The target is an arrestin-like N-terminal domain-containing protein from Verrucomicrobiota, possibly just one domain of it: MTDSLFIDIPKDQYAPGSTIRGTILWALERSPQELSLSLGWWTEGRGDKDAKVVEELHWETTQTSGEESFELNLPQSPYSFDGHLISLKWALELSVKKGKETCTLNLQVSPGSSPIELPLVDHARRRKLFSFRSN

The starting design is a 72-residue minibinder: MKIENLTPELNRYGKGHKFFIKIMKIDGKYVVRAERKDNGKYVEIEADSLEEAYKNIDYAYEAFVEMIEEEE

Modelled complex:
Amino acid sequence: MTDSLFIDIPKDQYAPGSTIRGTILWALERSPQELSLSLGWWTEGRGDKDAKVVEELHWETTQTSGEESFELNLPQSPYSFDGHLISLKWALELSVKKGKETCTLNLQVSPGSSPIELPLVDHARRRKLFSFRSN
Amino acid sequence: MKIENLTPELNRYGKGHKFFIKIMKIDGKYVVRAERKDNGKYVEIEADSLEEAYKNIDYAYEAFVEMIEEEE
Repeated sequence: MTDSLFIDIPKDQYAPGSTIRGTILWALERSPQELSLSLGWWTEGRGDKDAKVVEELHWETTQTSGEESFELNLPQSPYSFDGHLISLKWALELSVKKGKETCTLNLQVSPGSSPIELPLVDHARRRKLFSFRSN
Repeated sequence: MKIENLTPELNRYGKGHKFFIKIMKIDGKYVVRAERKDNGKYVEIEADSLEEAYKNIDYAYEAFVEMIEEEE
């Protein structure tokens, strides 16, 4: 038997502010004692990585296998986007207190069916009204 | 003046400085701001919509980096 964690959701693309509904499933040799499901986003690309856990759900259990339904509410922001310098990505992560098993499921959080794609900077600079100010 | 923050601050380091990028709506206009945390200096790019503001995030980053390089 292979230890496994699963996140079962009907889709991986969601509008901002919508609700994710699904089921977590586990089948392990030993009880995890606690499962945690995290909803969060992070940035990739230039500069430092920024990350935020938006919401986290917890289940305590003595069972080596099982399932639990869940609901998570997405905030209105930030949107997923794919940039040439910076990208922002969302995911669900299911993990256990006892053990090293994890399951990560990437999400797209945007008003459309795909992440917002950022144009190349060189082209955009010709079009832009830049304003430089200090406080 | 009416200011709405439409994203959290996306925290960055670059060129030795801590800064953030965020999208705001100021008096009905969307802007992408990149602001240096230690002195409040910033660049802004106006946009006609929230989606257009998102599309300007890389531009704001690069404009901020250029501002820092010119000051040094």

The site includes a nonpolar patch around the target's W41, Y79 and F81, a charged stretch from R46 to D50, a loop running from G83 to I86, and a long segment from I116 to N135. The binder meets it with a helix and two strands, one of which pairs with the target's S131 and R133. All structures and effects on binding described here are computed, and none is measured. Each candidate is compared with the parent, the best design up to that point.

What happens when the starting design takes the swaps I45L and Y54F? The pair is predicted to be very damaging. In the parent, strand residue I45 rests against the target's F130, while helix residue Y54 lies among the target's Y79, F81 and I116 and hydrogen-bonds to the Y79 backbone. Phenylalanine lacks the hydroxyl for that bond, but the candidate has no reliable placement, so neither swap can be singled out.

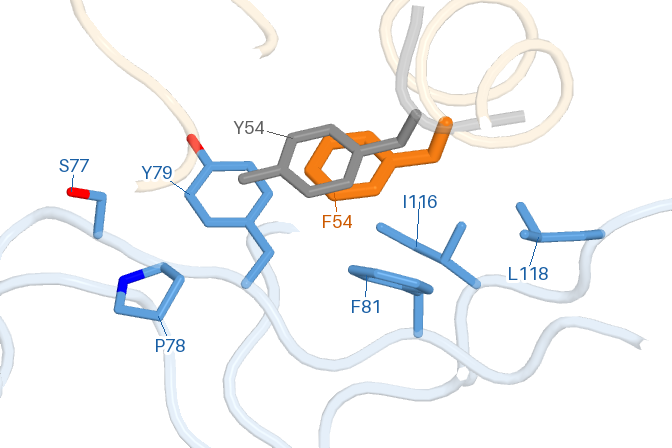
Y54F near the target's Y79, F81 and I116, with the old side chain gray, the new one orange and target residues blue. These views use one predicted model apiece and draw its polar contacts as dashes; the text counts only contacts that most of the models share.

How does a candidate with T7V, E9Q, L50K and M67A fare? It is expected to bind more weakly. Binder loop positions 7 and 9 only graze the target before and after. On the helix, K50 still meets the target's Y79, and A67 keeps F132 and adds S131. The binder's L10 loses the target's L88, but new contacts form elsewhere, leaving the decline without a clear explanation.

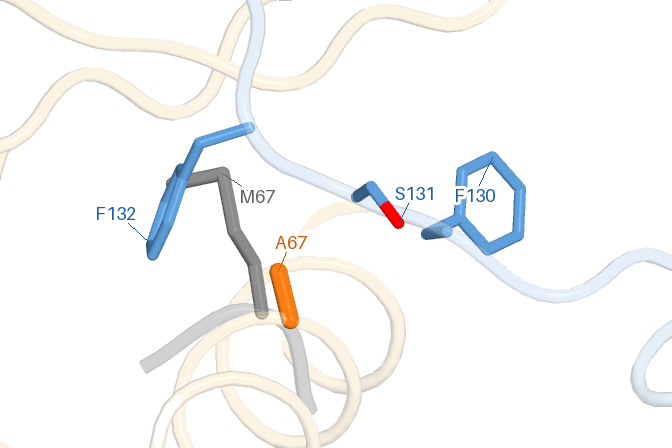
M67A beside the target's F130, S131 and F132.

What do E44V and I57V do together? They are expected to hurt. The binder's E44 pairs backbone to backbone with the target's S131, whereas V44 makes no lasting contact. On the helix, the smaller V57 still reaches the target's F81 and L118. Weaker strand pairing is a plausible cause, although looser packing may contribute.

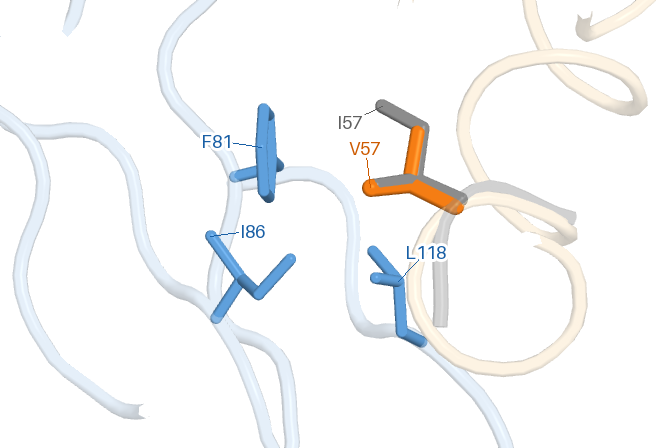
I57V with the target's F81, I86 and L118.

What if Y13Q accompanies Y54F? Much weaker binding is predicted. The parent's strand residue Y13 leans on the target's D48, but this candidate cannot be placed with any certainty. Its shared swap with the first candidate casts suspicion on removing the Y54 hydroxyl.

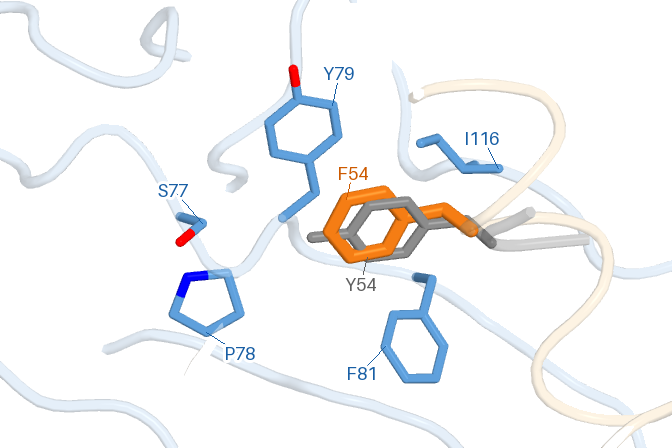
Y54F facing the target's P78, Y79, F81 and I116.

What is the effect of Y13T with D58E? The combination is predicted to be advantageous. T13 hydrogen-bonds to the target's D48, where tyrosine only rested, and the binder's K18 gains a salt bridge to D48. On the helix, E58 keeps aspartate's hydrogen bonds to the backbone of the target's H84, L85 and I86 and adds packing against H84. Backbone NH groups suit a carboxylate, and the longer side chain may fit this loop better. Both swaps are carried forward in the new parent.

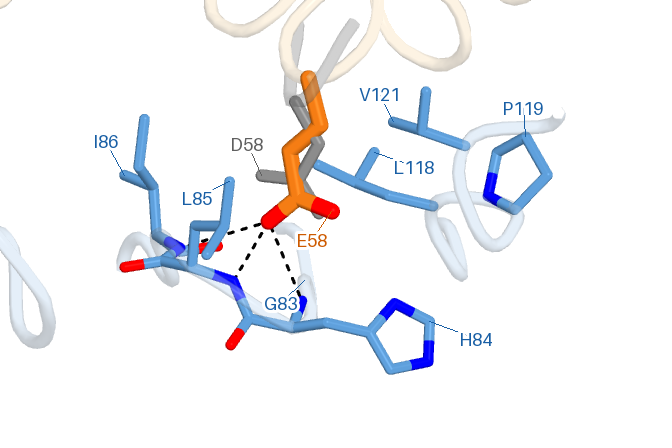
D58E at the target's G83, H84, L85 and I86.

How do R12W, Y59N, Y61F and M67Y affect this parent? The set is predicted to be damaging. Strand residue R12 hydrogen-bonds to the target's T43 and the R46 and D48 backbones, and forms a salt bridge with D50; tryptophan merely lies against R46 and G47. Helix residue Y59 spreads along the target from L120 to L129, while N59 retains only V121 and R126. F61 keeps the target's L85 and Y67 gains F132, apparently too little to compensate.

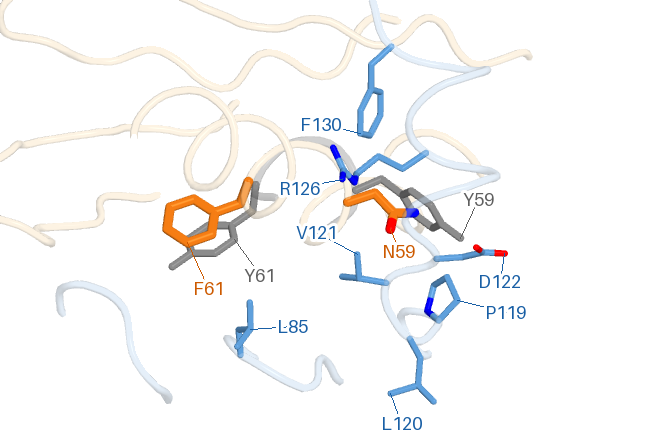
Y59N and Y61F near the target's L85, V121, D122 and R126.

What follows from N11F, R12K, K55E and Y61E? These swaps are expected to hurt badly. The binder's N11 hydrogen-bonds to the target's D50, which F11 only brushes, and K12 keeps just the R46 backbone bond and the I86 contact. On the helix, E55 loses the target's I116 and E61 slips from L85. Losses on both strand and helix may add up.

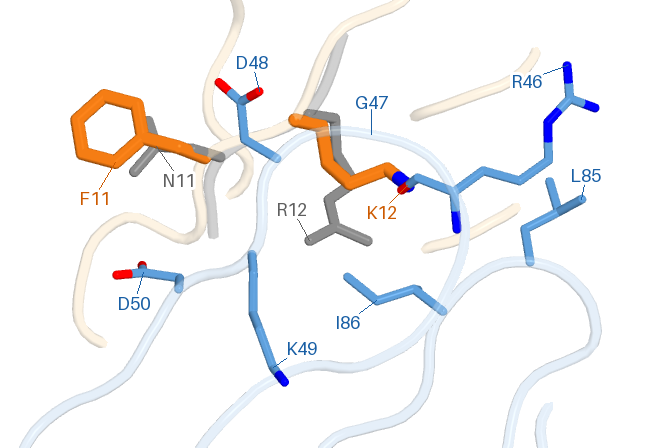
R12K and N11F beside the target's R46, D48, D50 and I86.

How does the parent respond to L10I, E44I, E58N and E66K? Its predicted binding becomes far weaker. Strand residue L10 sits against the target's W41 and F81, but isoleucine makes only glancing contacts. Neutral N58 keeps the backbone bond to the target's I86 while losing those to H84 and L85. On the same helix, K66 gives up a salt bridge with the target's R126, as like charges would suggest. New contacts from I44 to the target's F130 and F132 seem unable to offset this.

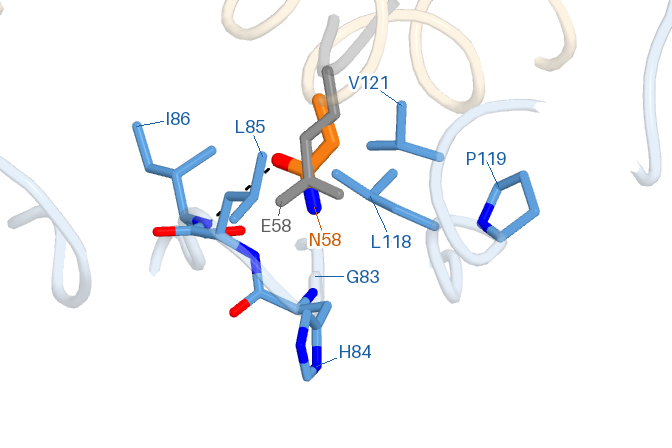
E58N at the target's H84, L85, I86 and L118.

What about E9W, L10N, N11Y and E66D? Together they are predicted to be severely damaging. The binder's contacts shift along by a residue: W9 takes over the target's W41 and F81, N10 bonds to D50, and Y11 meets I86. The binder's P8 also loses the target's W41 and P78. Since D66 preserves the salt bridge to the target's R126, the rearranged strand is the likelier cause.

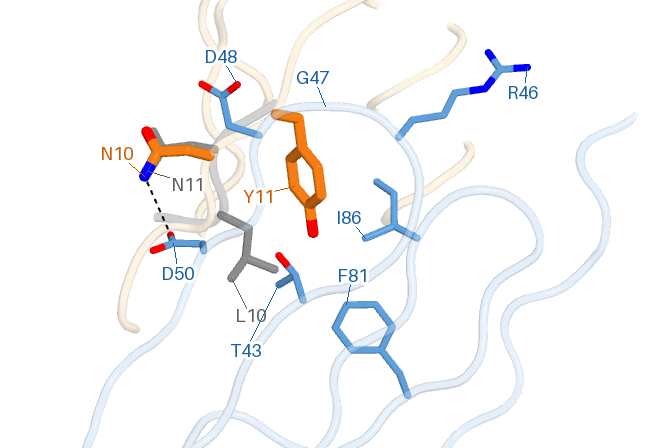
L10N and N11Y near the target's T43, D50, F81 and I86.

Where do K18Q and Y54E leave the design? It is expected to bind much more weakly. No dependable complex emerges, so the reasons are inferred from the parent. Glutamine cannot make strand residue K18's salt bridge to the target's D48, and glutamate would put a charge where Y54's ring meets the target's Y79, F81 and I116.

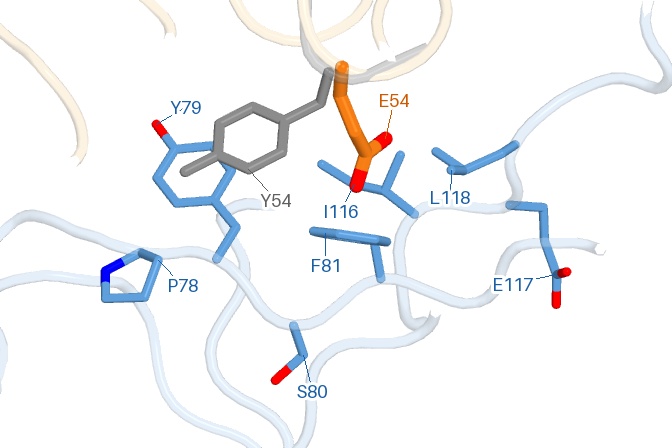
Y54E, laid onto the parent's pose, by the target's Y79, F81 and I116.

What comes of N11L, R12K, Y59E and Y61E? The four are expected to hurt considerably. L11 keeps only its backbone bond to the target's D50, K12 holds only the R46 backbone, and E59 skims the segment that tyrosine covered. The binder's E61 and E62 gain salt bridges to the target's R46, but L10 loses F81. The new charge pairs apparently do not make up for the losses.

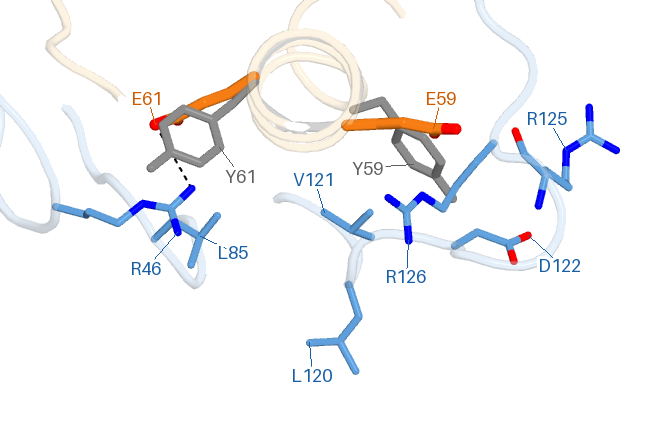
Y59E and Y61E near the target's R46, L85, V121 and R125.

How does L10R paired with I21F perform? The prediction is for far weaker binding. The parent's L10 lies against the target's aromatic W41 and F81, while I21, in another strand, just grazes I86. A charge may suit that patch poorly, or the larger F21 may crowd the binder's fold, but the modelled arrangement is too uncertain to tell.

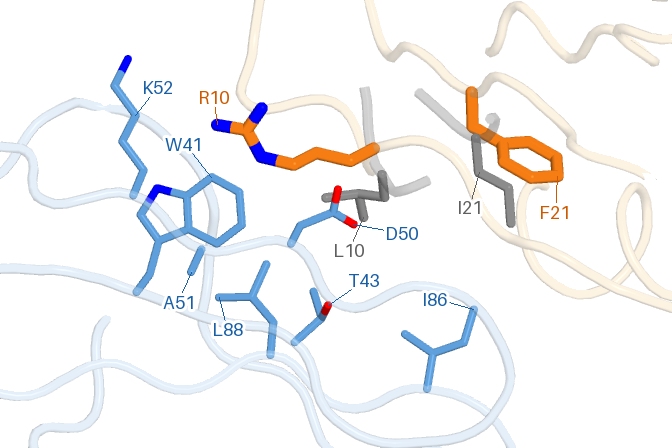
L10R and I21F, laid onto the parent's pose, near the target's W41, T43, I86 and L88.

What results from I45N, E46D, Y54F and K55Q? This set is predicted to be highly damaging. F54 keeps the ring contacts with the target's Y79, F81 and I116 but loses the bond to the Y79 backbone, which again suggests that the hydroxyl matters. Q55 also loses the target's I116. On the strand, N45 gains a bond to the target's L129 backbone, and position 46 has little contact either way.

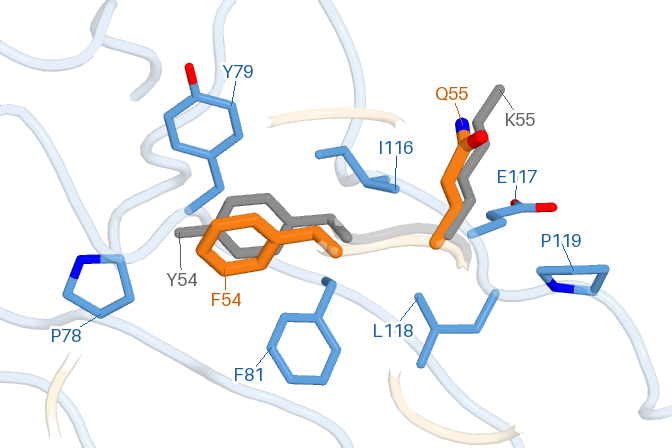
Y54F and K55Q beside the target's Y79, F81, I116 and P119.

What do N11L, K55G, Y59H and E62A change? They are expected to weaken binding. L11 again lacks asparagine's side-chain bond to the target's D50. Along the helix, G55 gives up packing against the target's I116 and P119, H59 retains only V121 and D122, and A62 loses the R126 salt bridge. All four positions hold less of the target, so the cost may be shared.

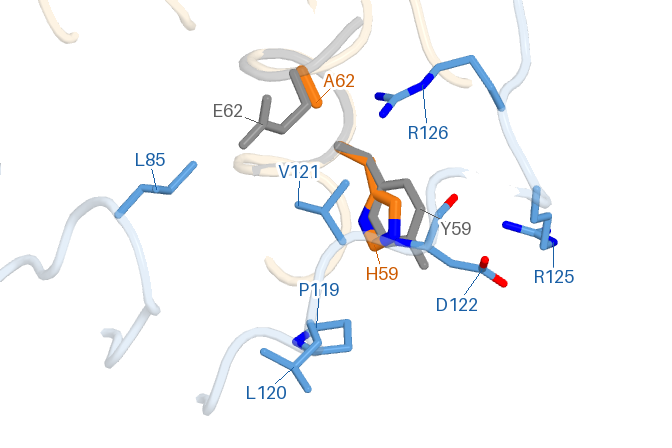
Y59H and E62A near the target's L85, V121, D122 and R126.

How do Y54W and Y59M work out? The candidate is predicted to bind far more weakly. W54 still meets the target's Y79 and F81 and adds P78, but loses I116 and the Y79 backbone bond. M59 lies against the target's R125, R126 and L129 without tyrosine's hydrogen bonds. Although the swaps are not separated, an aromatic ring alone appears insufficient at binder position 54.

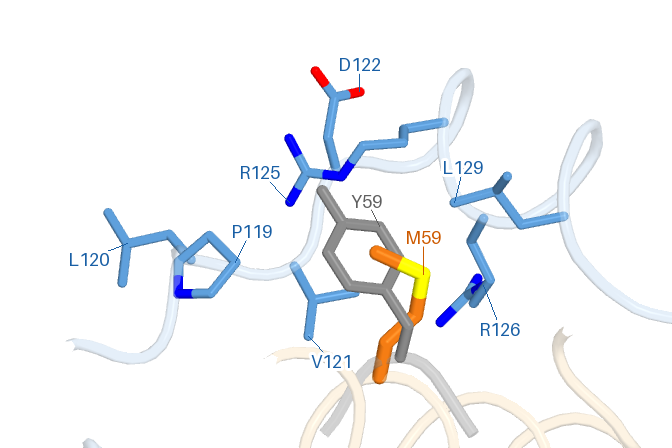
Y59M along the target's V121, R125, R126 and L129.

What happens with R12N, Y59Q, Y61D and E66L? The combination is predicted to be tolerated, with little net change, so the parent stays. N12 trades arginine's polar network for contact with the target's G47, and L66 touches R126 without a salt bridge. Q59 keeps a bond to the target's D122 backbone, while D61 gains a salt bridge to R46. That gain may balance the losses, and the binder's R12, Y59 and E66 appear replaceable in this setting.

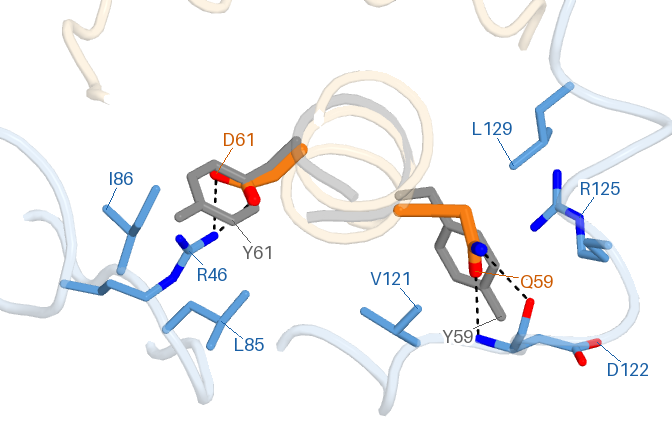
Y59Q and Y61D near the target's R46, L85, D122 and R125.

What is the outcome of E51V, Y59E, Y61D and E62M? These helix swaps are expected to help, and all are kept. M62 holds the target's L85 and V121, nonpolar partners that may suit methionine better than glutamate. E59 meets the target's V121 and R126, where a negative charge could be welcome. However, V51 loosens its contact with the target's I116, D61 only brushes L85, and the binder's R12 loses several polar bonds, so the contacts do not fully explain the gain.

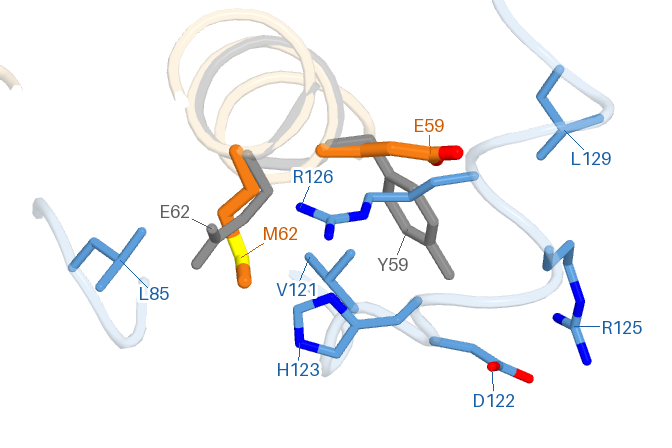
Y59E and E62M beside the target's L85, V121, R125 and R126.

The best design overall carries Y13T, E51V, D58E, Y59E, Y61D and E62M, has a confidently modelled interface, and is predicted to bind far more tightly than the start: MKIENLTPELNRTGKGHKFFIKIMKIDGKYVVRAERKDNGKYVEIEADSLVEAYKNIEEADMAFVEMIEEEE

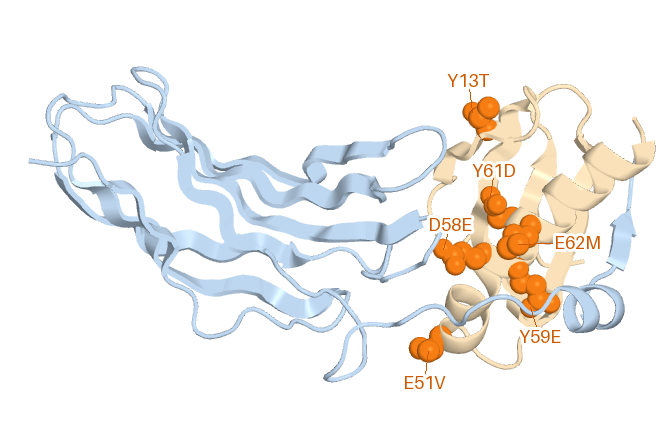
The whole final complex, with the target pale blue, the binder pale orange and side chains that differ from the start as orange spheres.

Because the swaps always come in groups, the preferences of individual positions remain inferences. The predictions most consistently favor tyrosine at binder position 54, with its ring against the target's Y79, F81 and I116 and its hydroxyl available to the Y79 backbone, and leucine at 10 against the target's W41 and F81. Every candidate replacing either is predicted to bind much more weakly.

They also favor a carboxylate at binder position 58 for the target's H84 to I86 backbone, and polar partners for the target's D48 and D50, supplied by the binder's N11, T13 and K18. The best design keeps binder residues 42 to 45 along the target's F130 to R133, and K55 against the target's P119. Binder positions 12, 59, 61, 62 and 66 allow more variety, with acidic residues near the target's R126 and methionine against its L85 and V121 in the favored combination. The changes to avoid, on these predictions, are those that disturb the aromatic patch, strip the binder's hydrogen bonds at 11, 54 or 58, or loosen the strand pairing.